# Substitutions in a minibinder against a COQ10 START domain protein

Target sequence: MQVYVSRQISLPAEDLWHHLSDFSGVARFHPFVETADQLSASNEGVGARRKCNFYDGKSVVERVIEWEPGRRLKVELSEMNLPVKWALAEMSLSPIDGHETEASISMVFQPKFGLLGALMGVLMMKPMMRKIFSQVLQGLEHHARTGEVIGKGGAPVVKDGLAPA

Starting binder, 87 residues: MVDVDSMTDEELIEYFEENEERLAELVADEEDREYVIRDFVSGDEEVQKQLIRFLLSDESPEDFMERLRDSGLFDEAFEAFFRAINN

Modelled complex:
């Protein structure tokens, strides 16, 4: 199953990539991630790993499997509280011109539990993930434009160990 | 009345394909409907029966999801998602 969202952002792709490429710094702009732990020696490129800790106490481990500087990164999701066999997510930037970028998030996943999982996937997970990813792109834009750290639900805050950019 | 227990796998697939308009009320995306049809054959018998009963009835998609939830087949992770979507 696939979920895809995009947002046209009036910022250059390199400005947005600056924030995406700080792989373990995701909590600065992601409205659902309270903290993120760097799990790998490198914070960039293929093999970079982060643990995202959500405000609800859940978490996910993400490992970079594809990395195209200035354009996109693709991650494998693991150690997660989702009823899926596997999931891959991709964040990508497509320059419209020197001032505007189409930023997108996609996820492909396989629900578990056969028919029940398929019904849950199409009726519950896809709408929820579509909403979450749209809010992530809004948080990215806000953080990139203002330097403010994005807190729970998109509200600007100062988080422990993080300062406004 | 349709007896789900007597249907072959081919009859079940043909039934879903012939009732795509009704299934579309529950699952709007065509590609997703194809996934549901594919997974039907290997599905839990109670979920199969509940889906067939939905297709034979005037029940709303919301009431159908409530019946699936009440069937006790969802684990704690599914229940957490269900609550989040409904709140």
């Amino acid at each position: 199953m696939q979920v895809y969202v995009s947002r046209q952002i009036s910022l250059p792709a390199e400005d947005l990539w600056h924030h995406l490429s700080d792989f373990s710094g995701v909590a600065r702009f992601h409205p659902f991630v309270e903290t993120a732990d760097q799990l790998s020696a490198s914070n960039e490129g293929v093999g970079a790993r982060r643990k995202c800790n959500f405000y609800d106490g859940k978490s996910v481990v993400e490992r970079v499997i594809e990395w195209e500087p200035g354009r996109r990164l693709k991650v494998e999701l693991s150690e997660m509280n989702l009823p899926v066999k596997w999931a891959l997510a991709e964040m990508s930037l497509s320059p419209i011109d020197g001032h505007e970028t189409e930023a997108s998030i996609s996820m492909v996943f396989q629900p578990k539990f056969g028919l029940l999982g398929a019904l849950m996937g199409v009726l519950m997970m896809k709408p929820m993930m579509r909403k979450i990813f749209s809010q992530v792109l809004q948080g990215l834009e806000h953080h990139a434009r203002t330097g403010e750290v994005i807190g729970k639900g998109g509200a600007p805050v100062v988080k422990d160990g993080l300062a406004p950019a | 009345m349709v007896d789900v227990d007597s249907m072959t796998d081919e009859e079940l697939i043909e039934y879903f394909e012939e009732n795509e308009e009704r299934l579309a009320e529950l699952v709007a995306d065509e590609e997703d409907r194809e996934y549901v049809i594919r997974d039907f054959v290997s599905g839990d018998e109670e979920v199969q029966k509940q889906l067939i009963r939905f297709l034979l009835s005037d029940e709303s998609p919301e009431d159908f999801m409530e019946r699936l939830r009440d069937s006790g087949l969802f684990d704690e992770a599914f229940e957490a998602f269900f609550r989040a979507i409904n709140n």

The target is a coenzyme Q-binding protein COQ10 START domain-containing protein from Alphaproteobacteria. The site centers on its greasy helical stretch from L115 to I132, bordered by L82, P83 and F113 in loops and M1, K58 and P111 in strands. All structures and outcomes here are model predictions, not measurements.

Each trial is compared with the running best, initially the starting binder. Substitutions always refer to the binder.

## Helix 5 and its neighbors

Trial 1. Would I85F be worth keeping for binding?

Prediction: Not especially; binding barely changes, so it is set aside. I85 in helix 5 touches target M124 and M128, whereas phenylalanine reaches L82, M125, M128 and M129. The pose shifts and other contacts are traded, perhaps cancelling any benefit.

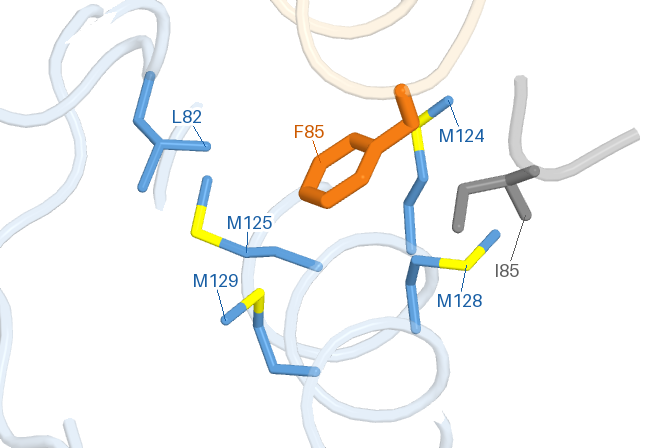
I85F near target L82, M124, M125, M128 and M129, with the old side chain gray, the new orange and the target blue. Dashes in these pictures mark polar contacts in a single prediction; the description keeps to bonds found in a majority of the models.

Trial 2. Does Q48W/L68M/F78W make the binder stick better?

Prediction: No, binding worsens. Q48 and L68 only graze the target, but F78 nestles against target P83, F113, G117 and M120. Tryptophan may crowd that space, though the variant cannot be docked reliably and no substitution is isolated.

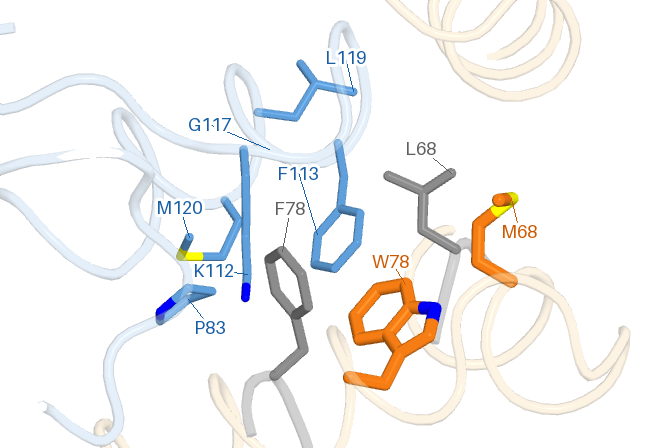
F78W and L68M laid onto the earlier pose, near target P83, F113, L119 and M120.

Trial 3. Is V47A/D75R/I85V worth synthesizing for tighter binding?

Prediction: No, it probably binds worse, and its placement is uncertain. V47 covered target L115 and L116, and I85 covered M124 and M128. Trimming both may sacrifice hydrophobic burial, while D75R reverses a charge beside target F113.

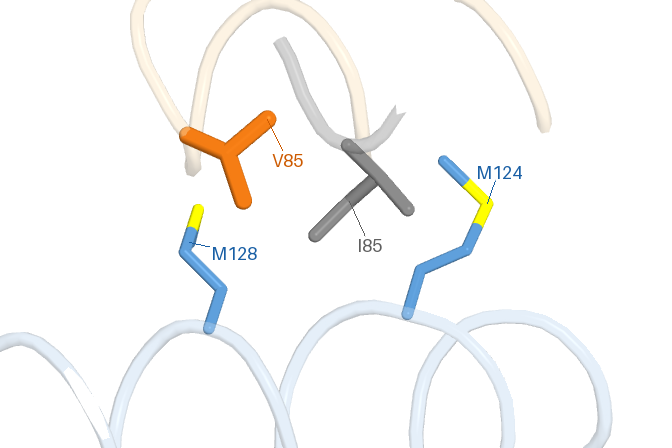
I85V laid onto the earlier pose, near target M124 and M128.

Trial 4. Does D32Y/F78D/F81K increase binding, decrease it or leave it unchanged?

Prediction: It decreases binding, leaving no dependable pose. D32Y removes a salt bridge to target K126. The others put charges where rings met target P83 and nearby nonpolar residues, plausibly a costly place to shed water.

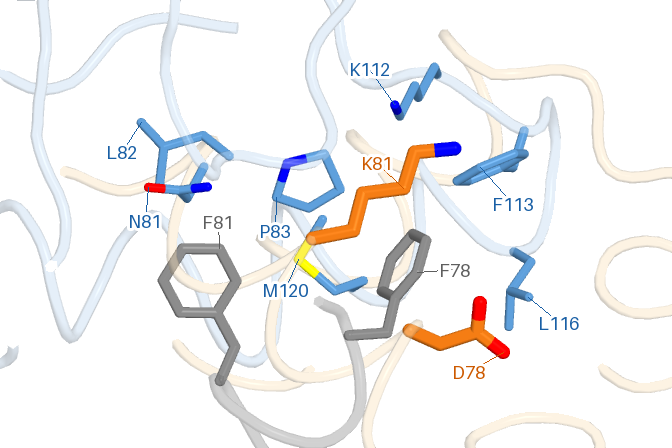
F81K and F78D laid onto the earlier pose, near target L82, P83, F113 and M120.

## Helices 1, 2 and 5

Trial 5. If Y35I were adopted, would binding benefit?

Prediction: Hardly; binding stays about level, and the running best stands. Isoleucine in helix 2 rests against target M1, which tyrosine only brushed. The pose shifts, however, and binder F78 and F81 lose target P83 and L82, respectively.

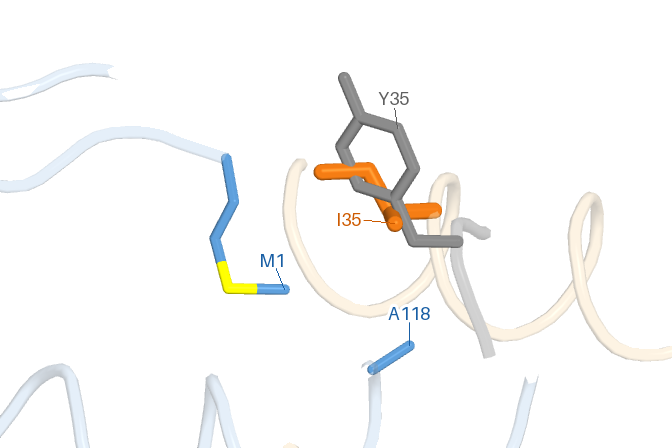
Y35I beside target M1 and A118.

Trial 6. Does Y15Q strengthen the binder's hold?

Prediction: Yes, binding improves, making this the running best. Neither side chain at this helix 1 position keeps contact with the target, so the effect seems indirect. In the shifted pose, binder Y35 meets target P111, and binder E76 and A77 meet F113.

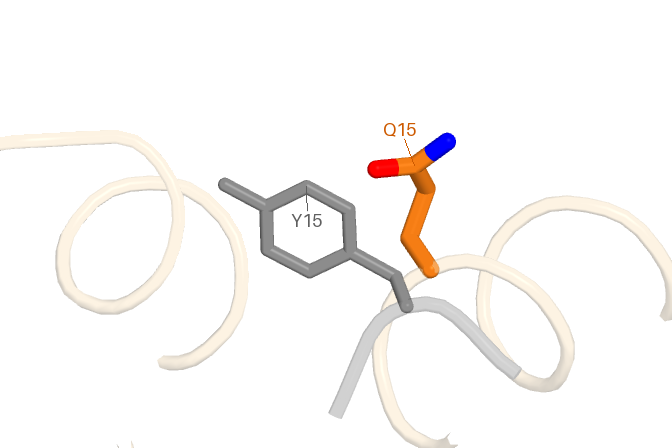
Y15Q, with no target residue close enough to draw.

Trial 7. Is D32I/F74V/A84M worth making?

Prediction: No, it probably binds far worse, and docking becomes unreliable. D32I forfeits the salt bridge to target K126, and F74V shrinks the cover over L116. A84 lay against target L82 and P83, its backbone hydrogen-bonded to K58, where methionine may not fit. Any of these could contribute.

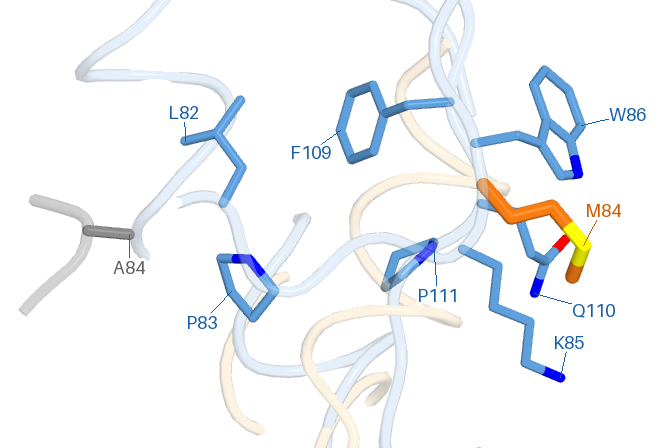
A84M laid onto the earlier pose, near target L82, P83 and P111.

Trial 8. How would you classify the effect of I13L/Y35K/I85F on binding?

Prediction: Increased, and all three carry forward. Position 13 stays off the interface. K35 keeps target M1 and P111 but loses A118, while F85 retains isoleucine's partners, M124 and M128. Elsewhere, binder M65 gains target M124 and binder F74 gains M120. I85F alone was neutral earlier, so credit is unclear.

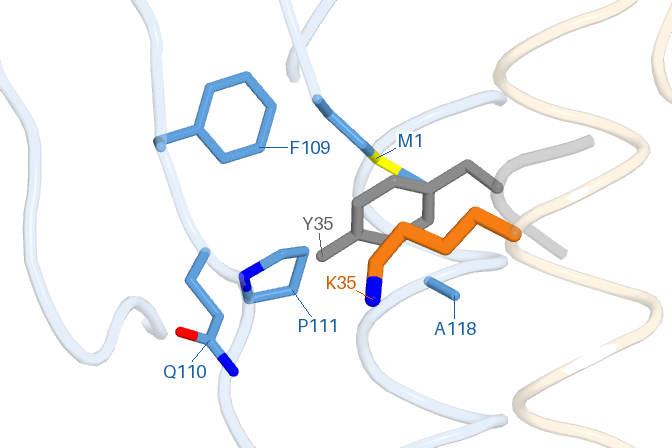
Y35K near target M1, P111 and A118.

Trial 9. Would A77D be worth adopting?

Prediction: No, binding declines sharply. A77 in helix 5 skims target N81 and P83; aspartate just reaches F113, and binder F78 loses target G117. A carboxylate probably suits this nonpolar neighborhood poorly.

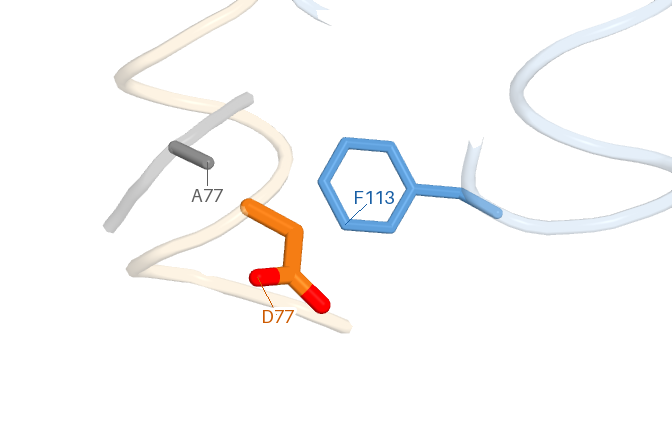
A77D beside target F113.

Trial 10. Does K35I/R83D help the binder stick?

Prediction: Yes, binding improves, and the pair joins the running best. I35 keeps target M1 but loses P111 as the pose shifts. R83 had no lasting partner, whereas D83 forms a backbone hydrogen bond to target K58. Negative charge near that lysine may help, although neither substitution is tested separately.

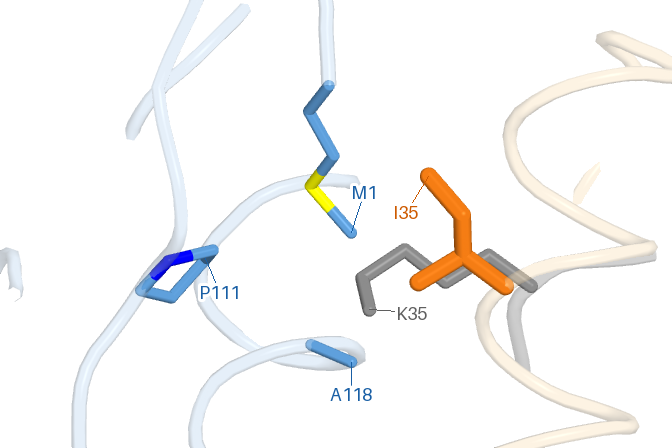
K35I near target M1, P111 and A118.

## Around target L115 and L116

Trial 11. Is D39M/G43W/A77V a good candidate for tighter binding?

Prediction: No, it probably binds much worse, with no trustworthy placement. D39 leaned on target L115, G43 grazed it from a loop, and A77 met F113 and L116. Tryptophan may strain a loop built around glycine, but the cause is unresolved.

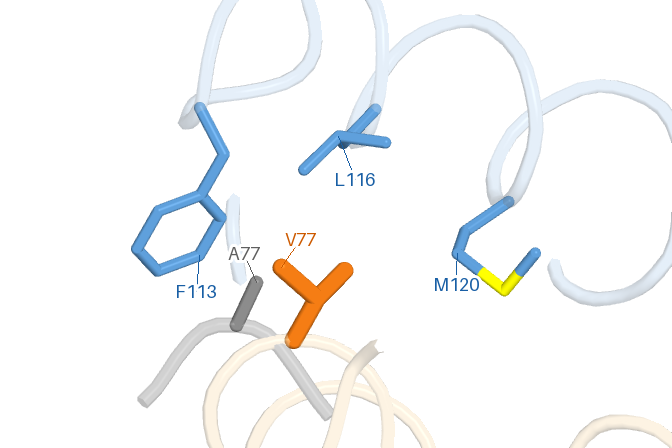
A77V near target F113, L116 and M120.

Trial 12. Is binding increased, decreased or unchanged by D39F/F40V/A77T?

Prediction: Greatly decreased, and the pose is uncertain. D39 and F40 in helix 2 both touched target L115, and a ring at 39 may not replace one lost at 40. Threonine also brings a hydroxyl toward target F113 and L116.

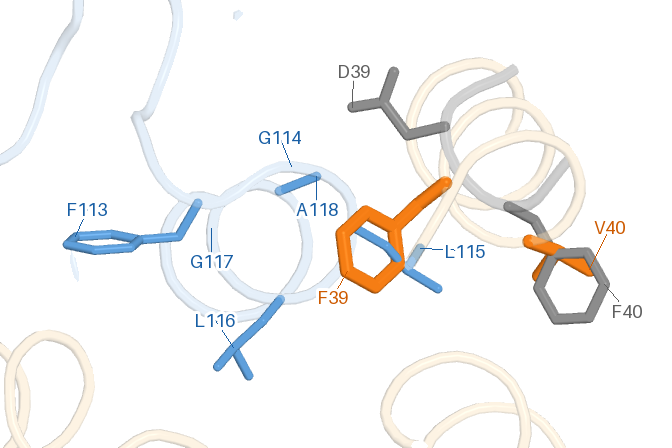
D39F and F40V laid onto the earlier pose, near target F113 through A118.

Trial 13. Should F40I be kept for binding purposes?

Prediction: No, binding falls steeply, and this substitution alone leaves the docking in doubt. Isoleucine is still hydrophobic, so phenylalanine's size or flat shape probably matters, either against target L115 or within the binder.

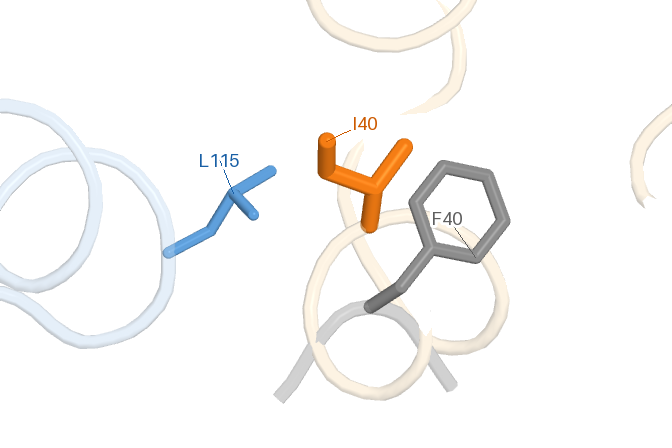
F40I beside target L115.

Trial 14. Does F64L/L68G/F82K improve the grip?

Prediction: No, binding becomes far worse, and no convincing complex emerges. F64 contacted target L119, L68 brushed L116, and F82 covered M124. Together the substitutions strip away hydrophobic bulk, and glycine may also loosen helix 4.

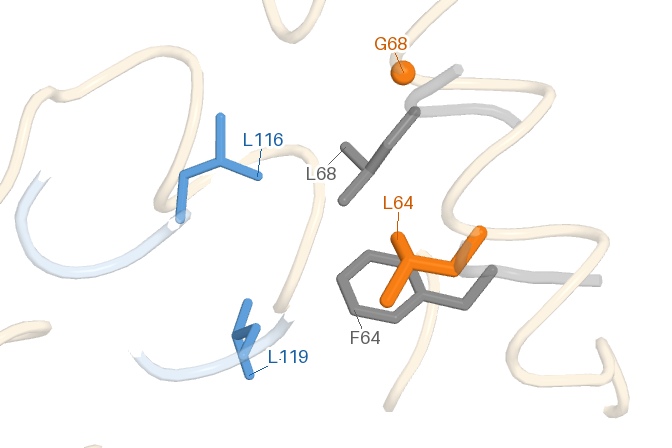
F64L and L68G near target L116 and L119.

Trial 15. Is D39A worth synthesizing?

Prediction: No, it probably binds worse. Alanine touches target L115 just as aspartate did, so the contacts do not explain the decline.

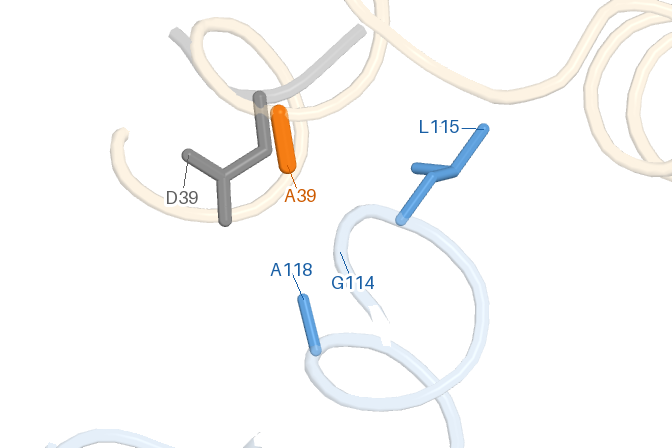
D39A near target G114, L115 and A118.

## Around target M120 and L123

Trial 16. How does V2P/L26V/F78M affect binding?

Prediction: Binding increases, and this becomes the running best. Position 2 stays clear of the target. V26 withdraws somewhat from target L123, which binder F64 now reaches. F78 by now touched only target M120, while M78 spans L116 and M120. Methionine's flexibility may suit that surface, though its share of the gain is unknown.

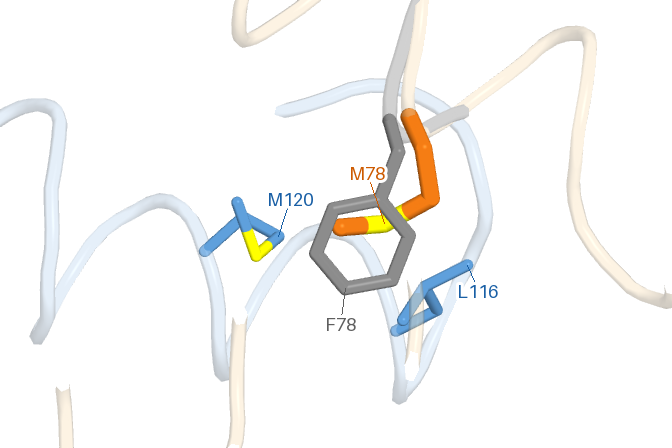
F78M beside target L116 and M120.

Trial 17. Would M65I/D70A/A77V be worth keeping?

Prediction: Yes, binding improves, and all three are kept. I65 in helix 4 preserves contact with target M120, L123 and M124, V77 preserves F113 and L116, and position 70 stays off the interface. Branched side chains may fit more snugly, but the unchanged partners leave the gain unexplained. Valine at 77 is evidently tolerated here, suggesting that the loss in trial 11 came from its companions or its background.

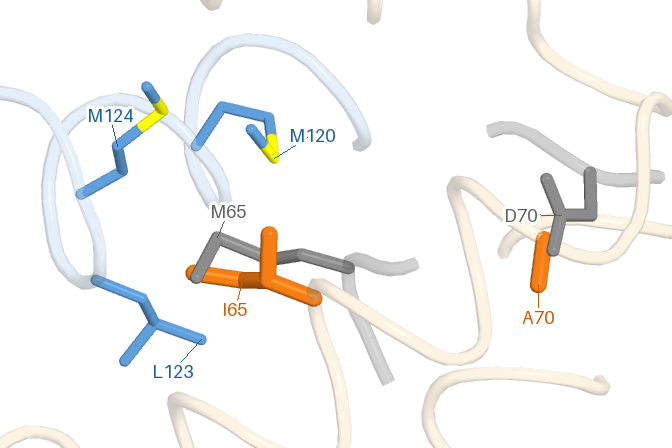
M65I and D70A, with target M120, L123 and M124.

## What this target wants

The overall best design comes from trial 17, with a confidently modelled interface and far better predicted binding than the start.

Final binder: MPDVDSMTDEELLEQFEENEERLAEVVADEEDREIVIRDFVSGDEEVQKQLIRFLLSDESPEDFIERLRASGLFDEVMEAFFDAFNN

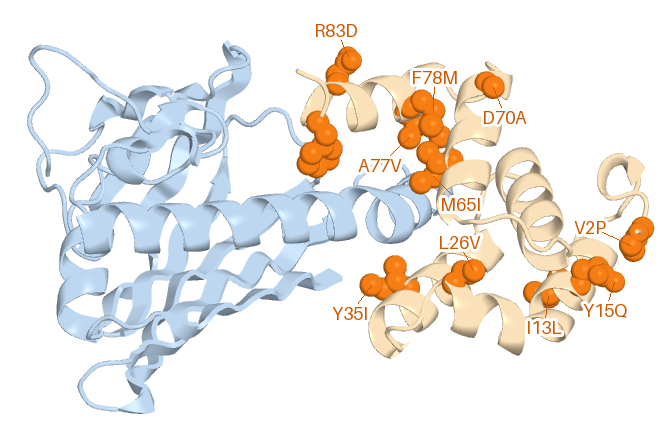
The final complex, with the target pale blue, the binder pale orange and side chains that differ from the start as orange spheres.

The predictions favor broad hydrophobic cover of the target's helical stretch. Binder F40 and V47 hold target L115, while V36 and L51 meet L119. Binder F64 and I65 cover target L123, and F74, V77 and M78 gather around L116. Binder F81 spans target P83, F113, G117, M120 and M125, F82 covers M124, and F85 extends to M128, M129 and I132.

They also favor a few acidic residues: binder D32 in a salt bridge with target K126, D83 with its backbone bond to K58, and aspartate over alanine at 39. Position 77 suits a small nonpolar side chain, and position 35 accommodates varied chemistry. Positions away from the target can matter too, as Y15Q shows.

The clearest things to avoid, each predicted to be very costly alone, are isoleucine for the ring at 40 and aspartate at 77. Charges at 78, 81 or 82, shrinking 47 or 74, and losing D32 also look unfavorable, although that evidence comes only from combined substitutions.